# Designing a minibinder for 7-carboxy-7-deazaguanine synthase

The target is 7-carboxy-7-deazaguanine synthase from Bacteroidota.

Target sequence: MESFLSIQGEGGHQGKTAHFIRLAGCDVGCPWCDVPESWEALDHETRTILDLSKEVQESPAPFVVVTGGEPAMHNLTQLTEVIHEHKRNSHIETSGAYPLSGRWDWICVSPKRFKKPLDSVLQQAHEIKVVIAHRNDLRWALKFTDTGNASTRYFLQPEWSVVDEVMPQILSFMNEHPKWELSLQIHKYIGLP

Starting binder sequence: SLLRAAINVYERVMARAYNEFLAERAARGGIVTPADREMEDLFSPAQEVLDEMHRELDRQQQQ

Backbone model:
């Protein structure tokens, strides 16, 4: 697990100061592997919640971004209560493949190949952000159009290692589908984590 | 159900293969080779198989 101050470099809140909480989530589907970084042990790890509460209180950021691996695999009810007790907004970055726990002011759903997001999570999304790693991902991204609610924003984000390869195709797609906005990883362009 | 279990296994296997492919390409500086393009072309039909399995599951749950 990591907890740090940085810039939200992606999506609708790009360029804003945020406090990031990155959760580990490698224990899916293995009942014999009790991964220590898993939030499933929150009752046992009450000290961890208190540590995060202190870090959020001391952070200058107006909002907290909970990310991970897959943060929605954890029970996030207590964490979002702590964030709101300190008068910060709660943001989550999730694949959408798991039901959401907790209360969120901003939900970013980034669908992953081979892990179908839940319709119920897509419908709650404030933004659906599809990472484009090769030419076939644009046709796949198109399937997510209008899967959100009336206020949902739609972003295409070039995968960092192939930005130059995919950017012309992204721009061409946007000319034909102007509902989709461009998301860059601004933090990587300026050398932030 | 048997269909749900098959979906879960298929998702885990294909997600691992796909993410390993992306990680290896990124480790080479993002250079796209002809072999990479062949692999990209395999992952699209693999995704369509999964999408069809989900549609079949939905049909069974609507009965």
């Amino acid at each position: 697990m990591e907890s740090f101050l940085s810039i939200q470099g992606e999506g609708g809140h790009q360029g804003k100061t945020a406090h990031f909480i990155r959760l580990a989530g490698c224990d899916v589907g293995c009942p014999w592997c009790d991964v220590p970084e898993s939030w499933e042990a929150l009752d046992h790890e009450t000290r961890t919640i208190l540590d995060l509460s202190k870090e959020v209180q001391e952070s200058p950021a107006p909002f907290v971004v909970v990310t991970g691996g897959e943060p929605a695999m954890h029970n996030l009810t207590q964490l979002t209560e702590v964030i709101h007790e300190h008068k910060r907004n709660s943001h989550i970055e999730t694949s959408g493949a798991y039901p959401l726990s907790g209360r969120w002011d901003w939900i970013c759903v980034s669908p992953k190949r081979f892990k179908k997001p839940l319709d119920s999570v897509l419908q709650q999304a404030h933004e659906i952000k599809v990472v484009i790693a090769h030419r076939n991902d644009l046709r796949w991204a198109l399937k997510f159009t209008d899967t959100g609610n009336a206020s949902t924003r739609y972003f295409l984000q070039p995968e960092w290692s192939v930005v130059d390869e995919v950017m012309p195709q992204i721009l061409s797609f946007m000319n034909e589908h102007p509902k989709w906005e461009l998301s860059l990883q601004i933090h990587k362009y300026i050398g932030l984590p | 159900s048997l269909l749900r279990a098959a979906i879960n296994v298929y998702e885990r296997v294909m997600a691992r293969a796909y993410n390993e492919f992306l990680a290896e390409r990124a480790a080479r500086g993002g250079i796209v080779t002809p072999a990479d393009r062949e692999m990209e072309d395999l992952f699209s039909p693999a995704q369509e198989v999964l999408d069809e399995m989900h549609r079949e599951l939905d049909r069974q749950q609507q009965q």

All structures and binding outcomes here are computed predictions, with no experimental measurement behind them.

## The target's F114–K116 loop

Round 1 makes L50Y in the binder's second helix, where leucine rests against target F114. The variant is predicted to bind better and becomes the best design so far. Tyrosine keeps that contact, reaches target K115 and K116, and hydrogen-bonds to the K116 backbone, while binder Y10 also settles against F114. A ring tipped with a hydroxyl seems to suit a loop offering both nonpolar surface and exposed backbone.

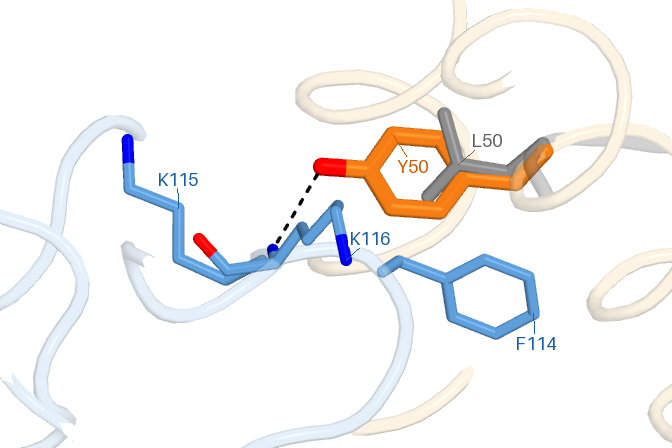
L50Y is shown with the old side chain in gray, the new one in orange, and target F114, K115 and K116 in blue. In every panel, a dashed line is a polar contact in that particular model; some don't hold up in repeat predictions, and the text doesn't count them.

Round 2 tries A26M+H54K, where alanine grazes target S161 and histidine lies against target K116. Predicted binding is far worse, and the pair is dropped. Methionine finds no lasting partner, and lysine stays beside K116. Some contacts form elsewhere, but binder E11 loses its salt bridge to target K115, and binder Y18 leaves target H134. Repulsion between the lysines may contribute, although this round cannot separate the substitutions.

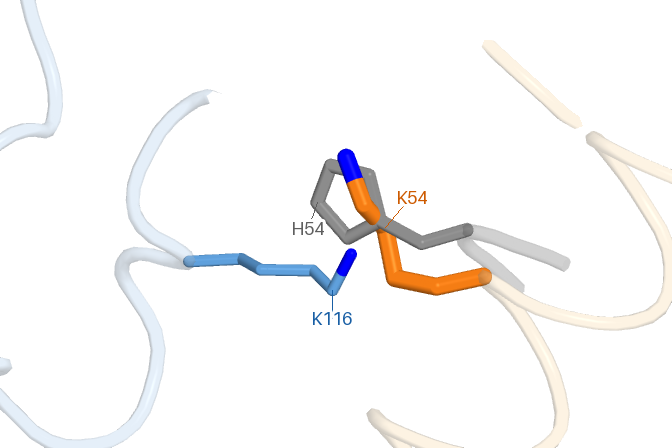
H54K is shown beside target K116.

## The middle of the binder's second helix

In round 3, Q47R replaces a glutamine that touches target R113, F114 and W140 and hydrogen-bonds to the F114 backbone. By the model, this design is far less likely to bind, so Q47 stays. No reliable bound arrangement emerges. Arginine may be too long for the site, and its charge would lie near R113.

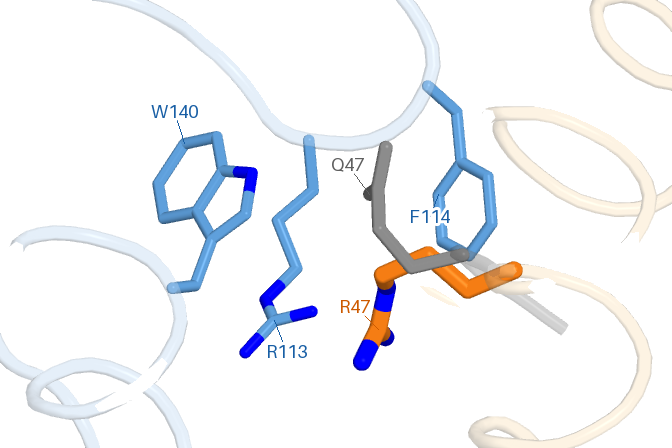
Q47R is overlaid on the earlier design's pose, with target R113, F114 and W140.

Round 4 reverses a charge with E48R, at a glutamate that forms a salt bridge with target K143. The variant is predicted to bind far worse and is discarded. Its position on the target is uncertain, but turning attraction to K143 into repulsion is a plausible cause.

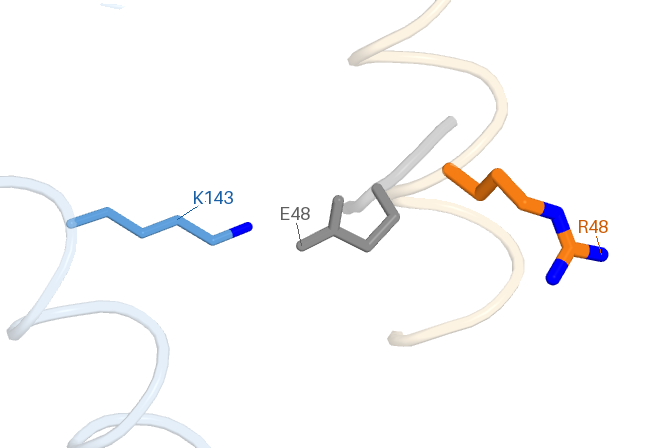
E48R is superimposed on the earlier pose beside target K143.

## The binder's connecting loop and first helix

Round 5 makes V32A, shortening a loop residue that leans on target E165. Binding becomes less likely, by the model, and valine is retained. Alanine hardly reaches E165, which suggests that valine's branches supply useful packing.

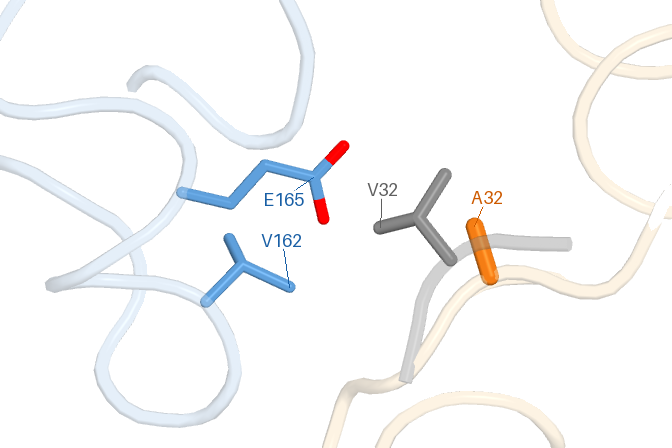
V32A appears with target V162 and E165.

Round 6 tests Y18W in the first helix. The tyrosine contacts target R113, F114 and H134 and hydrogen-bonds to H134 and D137. Predicted binding is much worse, so tyrosine remains. Tryptophan keeps the packing partners without the hydrogen bonds, and binder Y50 loses touch with target K115. The larger ring may fit poorly enough to disturb neighboring packing.

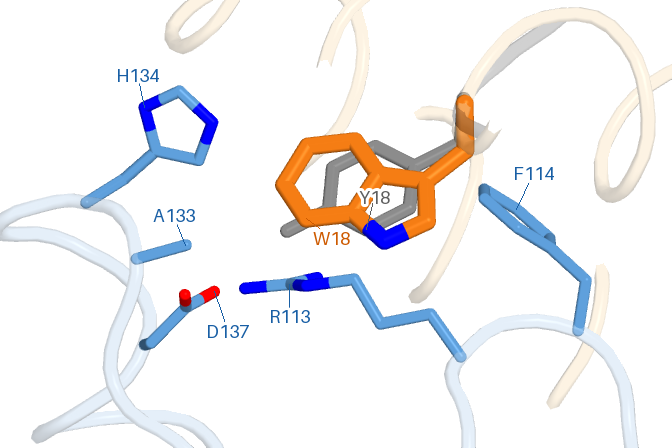
Y18W is shown among target R113, F114, A133, H134 and D137.

## Both helices, facing the target's F114 and H134 loops

Round 7 combines L22I+E48R, changing a leucine against target A133 and the glutamate paired with target K143. The model makes binding far less likely, and neither is kept. The binder cannot be placed with confidence. Because E48R does this alone, the result says little about isoleucine.

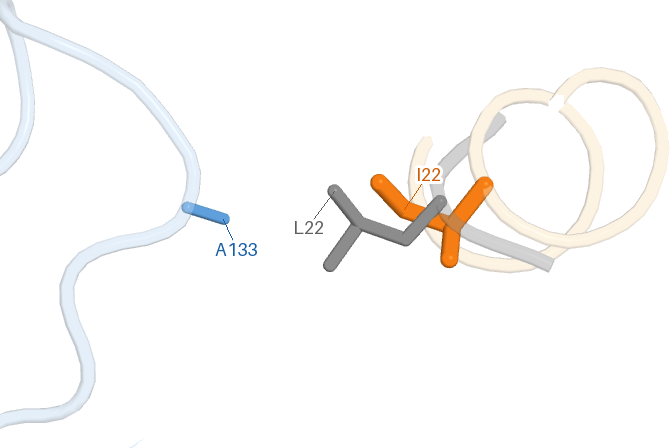
L22I is overlaid on the earlier pose near target A133.

Round 8 introduces A15L+E40W. Alanine only brushes target R113 and F114, while glutamate touches target H134 and has a backbone hydrogen bond with target N136. Predicted binding is about the same, and the pair is not adopted. Leucine reaches target K115, tryptophan lies against target A133 and H134, and binder R25 pairs with target E159. However, binder Y18 loses its links to target H134 and D137, so gains and losses may cancel.

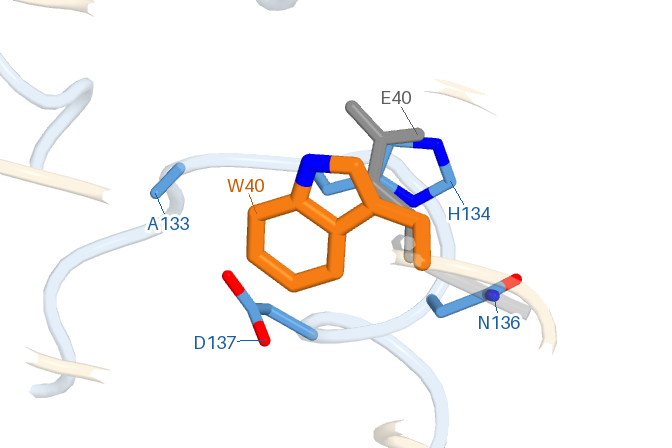
E40W appears with target A133, H134, N136 and D137.

In round 9, Y10F removes the hydroxyl from a first-helix ring that rests on target F114. This variant is predicted to bind better and is carried forward. Phenylalanine touches the same residue, so the contacts do not explain the gain. One possibility is that the hydroxyl gave up favorable contact with water without finding a partner.

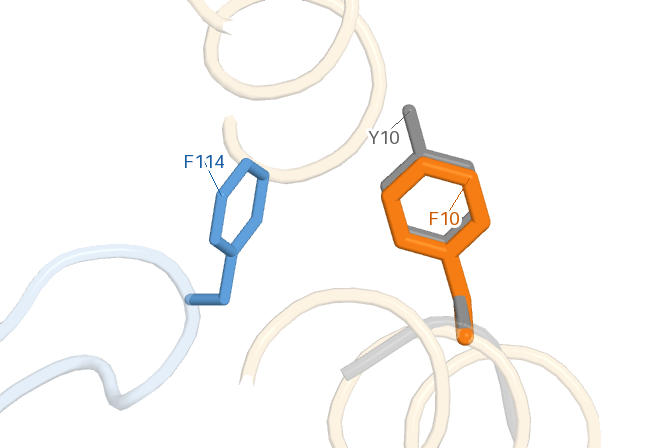
Y10F is shown against target F114.

Round 10 makes I31G+R37D. The loop isoleucine has no stable target contact, while the second-helix arginine pairs with target E165 but sits near the like charge of target R135. By the model, binding is more likely, and both substitutions join the best design so far.

The glycine backbone now hydrogen-bonds to that of target S161, and aspartate forms a salt bridge with R135 and a hydrogen bond with target H134. Binder Y18 loses contact with H134, as does binder R25 with target V162. Loop flexibility and better charge matching could each help, but neither substitution is tested alone.

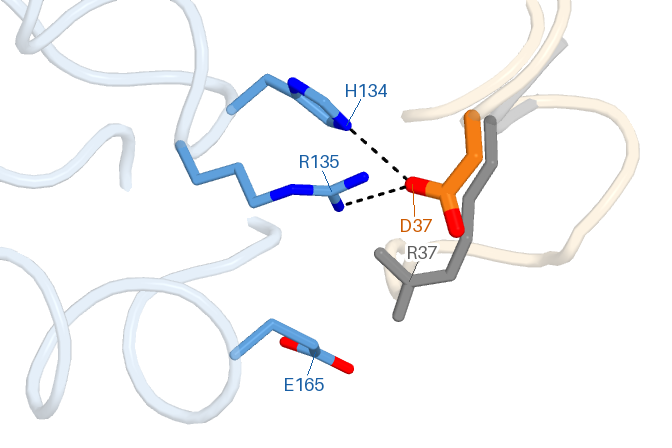
R37D appears with target H134, R135 and E165.

Round 11 tries A15Q+Y50L, changing the alanine at the edge of target R113 and F114 and the tyrosine spanning target F114 to K116. The design is predicted to bind far worse and is set aside. Glutamine touches F114 and bonds to its backbone, but binder Q47 loses its own bond there. Leucine reaches only F114, binder F10 leaves that ring, and binder E40 loses its bond to target N136. Given round 1, removing the tyrosine is the likelier cause.

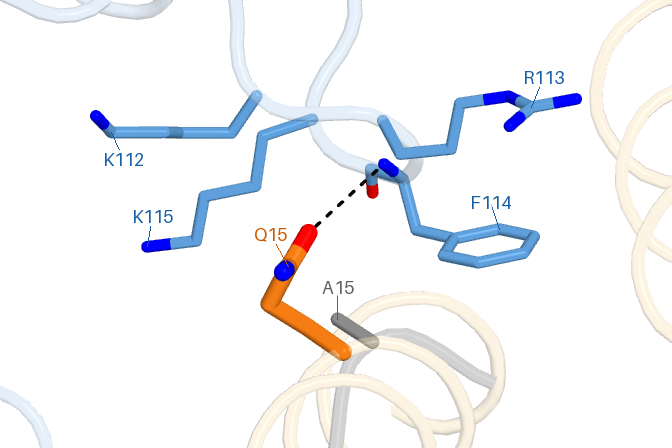
A15Q is shown with target K112, R113, F114 and K115.

## Along the binder's second helix

Round 12 makes F43G+H54E, where phenylalanine lies against target F114 and histidine against target K116. Binding is much less likely, by the model, and the pair is rejected. There is no dependable pose to inspect. Glycine removes an aromatic contact and tends to destabilize helices, which could outweigh any attraction between glutamate and K116, though the individual effects are unknown.

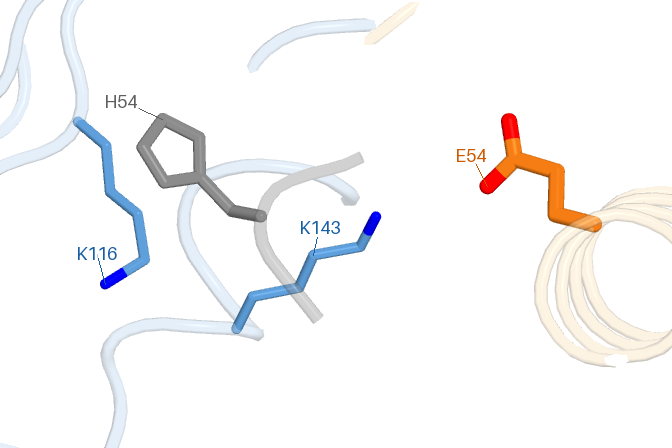
H54E is superimposed on the earlier pose with target K116 and K143.

Round 13 pairs A15Q+S44D, altering the alanine near target R113 and F114 and a serine hydrogen-bonded to target N136. Predicted binding is essentially unchanged, and the best design so far stands. Glutamine contacts target F114 and K115, while aspartate touches N136 and forms salt bridges with target R113 and R139. Binder E40 loses its backbone bond to N136. The new bridges may only repay that loss and the cost of stripping water from charges.

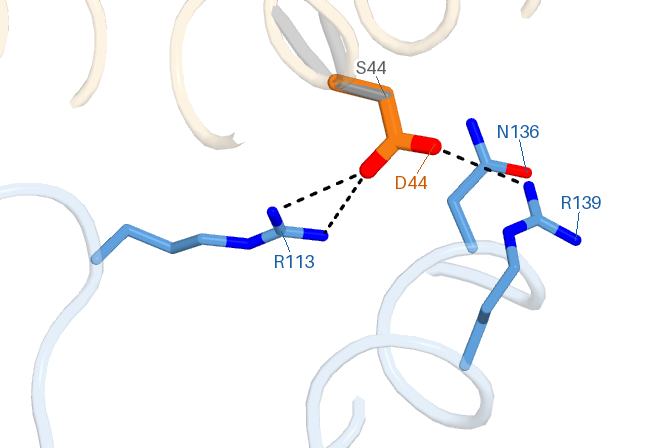
S44D appears among target R113, N136 and R139.

## Binder position 50 and the first helix

In round 14, Y50W enlarges the ring that lies along target F114, K115 and K116 and bonds to the K116 backbone. The variant is predicted to bind far worse, so Y50 stays. Tryptophan retains F114 and K116 but loses K115 and the hydrogen bond, although binder R25 regains target V162. An aromatic ring alone is apparently insufficient here.

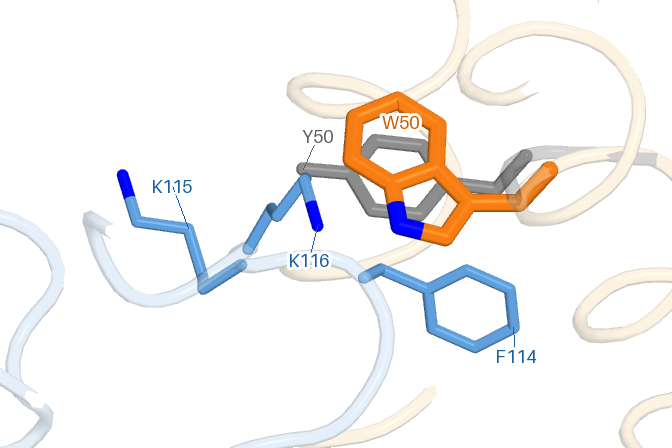
Y50W is shown beside target F114, K115 and K116.

Round 15 tests R25Q+Y50Q, replacing the same tyrosine along with an arginine that touches target A133 and bonds to its backbone. The model finds binding far less likely, and both are discarded. No trustworthy complex is obtained. Glutamine at position 50 can form hydrogen bonds but probably cannot replace the ring's packing, and shortening R25 may also hurt.

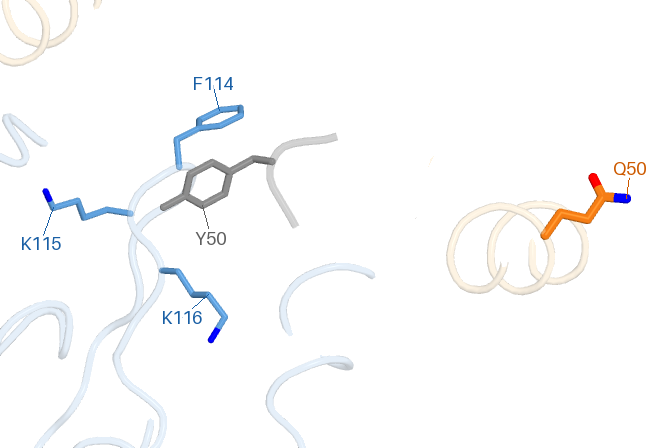
Y50Q is overlaid on the earlier pose with target F114, K115 and K116.

Round 16 makes A23V+Y50L, at an alanine that skims target P31 and the tyrosine along target F114 to K116. Predicted binding is again far worse, and the pair is dropped. Valine makes no lasting contact, and leucine touches only F114. Binder F10 leaves F114, while binder E11 moves against it and loses its salt bridge to target K115. The resemblance to round 11 suggests that Y50 helps organize this whole patch.

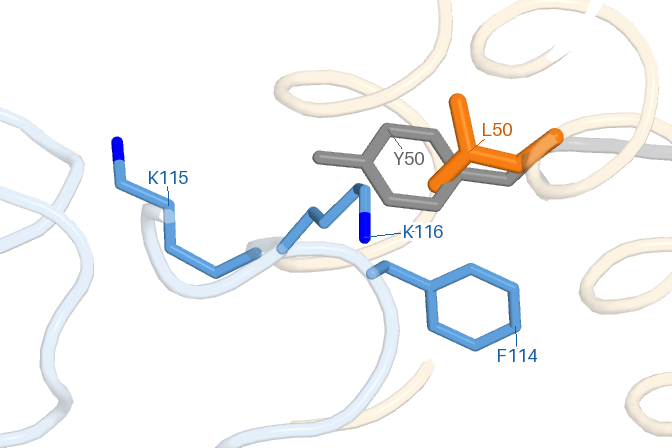
Y50L appears with target F114, K115 and K116.

## The flanks of the binder's second helix

Round 17 tries E40M. The glutamate touches target H134, has a backbone bond with target N136, and lies near the like charge of target D137. By the model, the variant is about as likely to bind, and E40 is retained. Methionine rests against H134 and N136, and binder R25 regains target V162, but binder D41 loses its hydrogen bond to N136. That loss may offset any relief from repulsion.

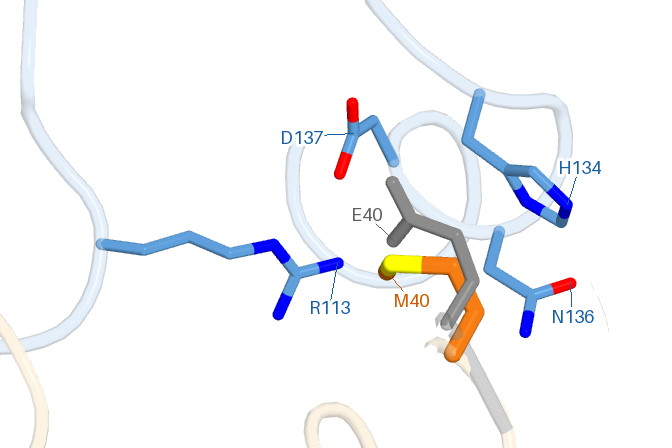
E40M is shown with target R113, H134, N136 and D137.

Round 18 makes H54K alone, at the histidine against target K116. The design is predicted to bind worse, so histidine stays. Lysine still touches K116, and binder D58 now approaches target D119. Both pairings bring like charges together, a plausible reason for the decline.

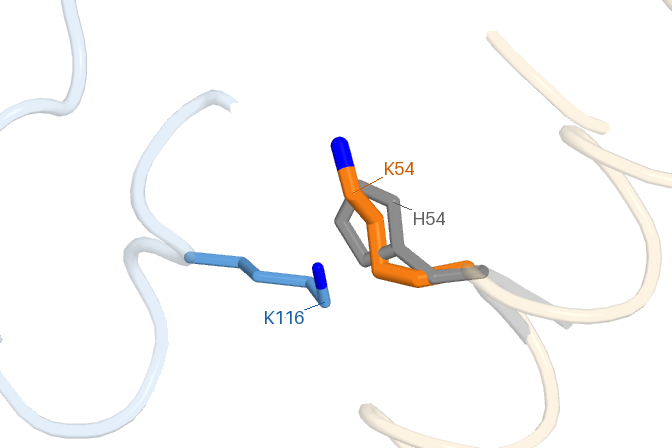
H54K appears next to target K116.

## The whole interface

The best design overall carries Y10F+I31G+R37D+L50Y. It has a confidently modelled interface and is predicted to bind far better than the starting design.

Final binder sequence: SLLRAAINVFERVMARAYNEFLAERAARGGGVTPADDEMEDLFSPAQEVYDEMHRELDRQQQQ

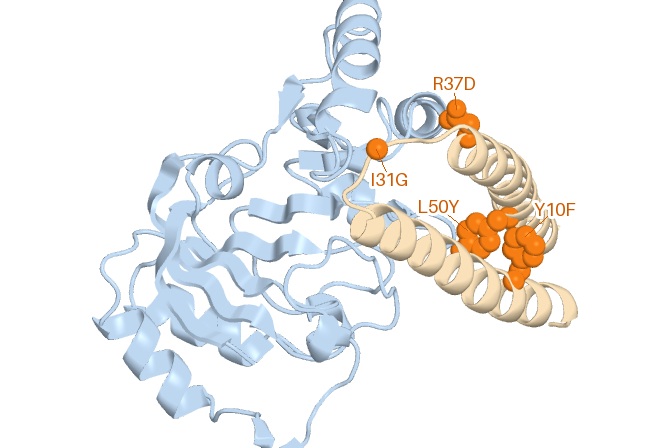
The final complex shows the target in pale blue and the binder in pale orange, with side chains that differ from the start as orange spheres.

The predictions favor a binder that surrounds target F114 with aromatic and nonpolar side chains, here F10, M14, Y18, F43, A46 and Y50. Position 50 gives the clearest lesson: tyrosine combines packing along the target loop with a backbone hydrogen bond, which neither leucine nor tryptophan reproduces. In the binder, phenylalanine is preferred to tyrosine at 10, tyrosine to tryptophan at 18, and glutamine to arginine at 47.

Around this core, the model favors complementary charge, with binder E11 facing target K115, binder D37 facing target R135, and binder E48 and D51 facing target K143. D37 is supported only together with G31, which bonds to the target's backbone, and neighboring binder V32 fares better than alanine. Binder positions 15, 40 and 44 accept some changes without predicted gain, so extra contacts need not improve a design. The predictions argue against placing positive side chains at 47, 48 or 54, enlarging the rings at 18 or 50, and giving up Y50.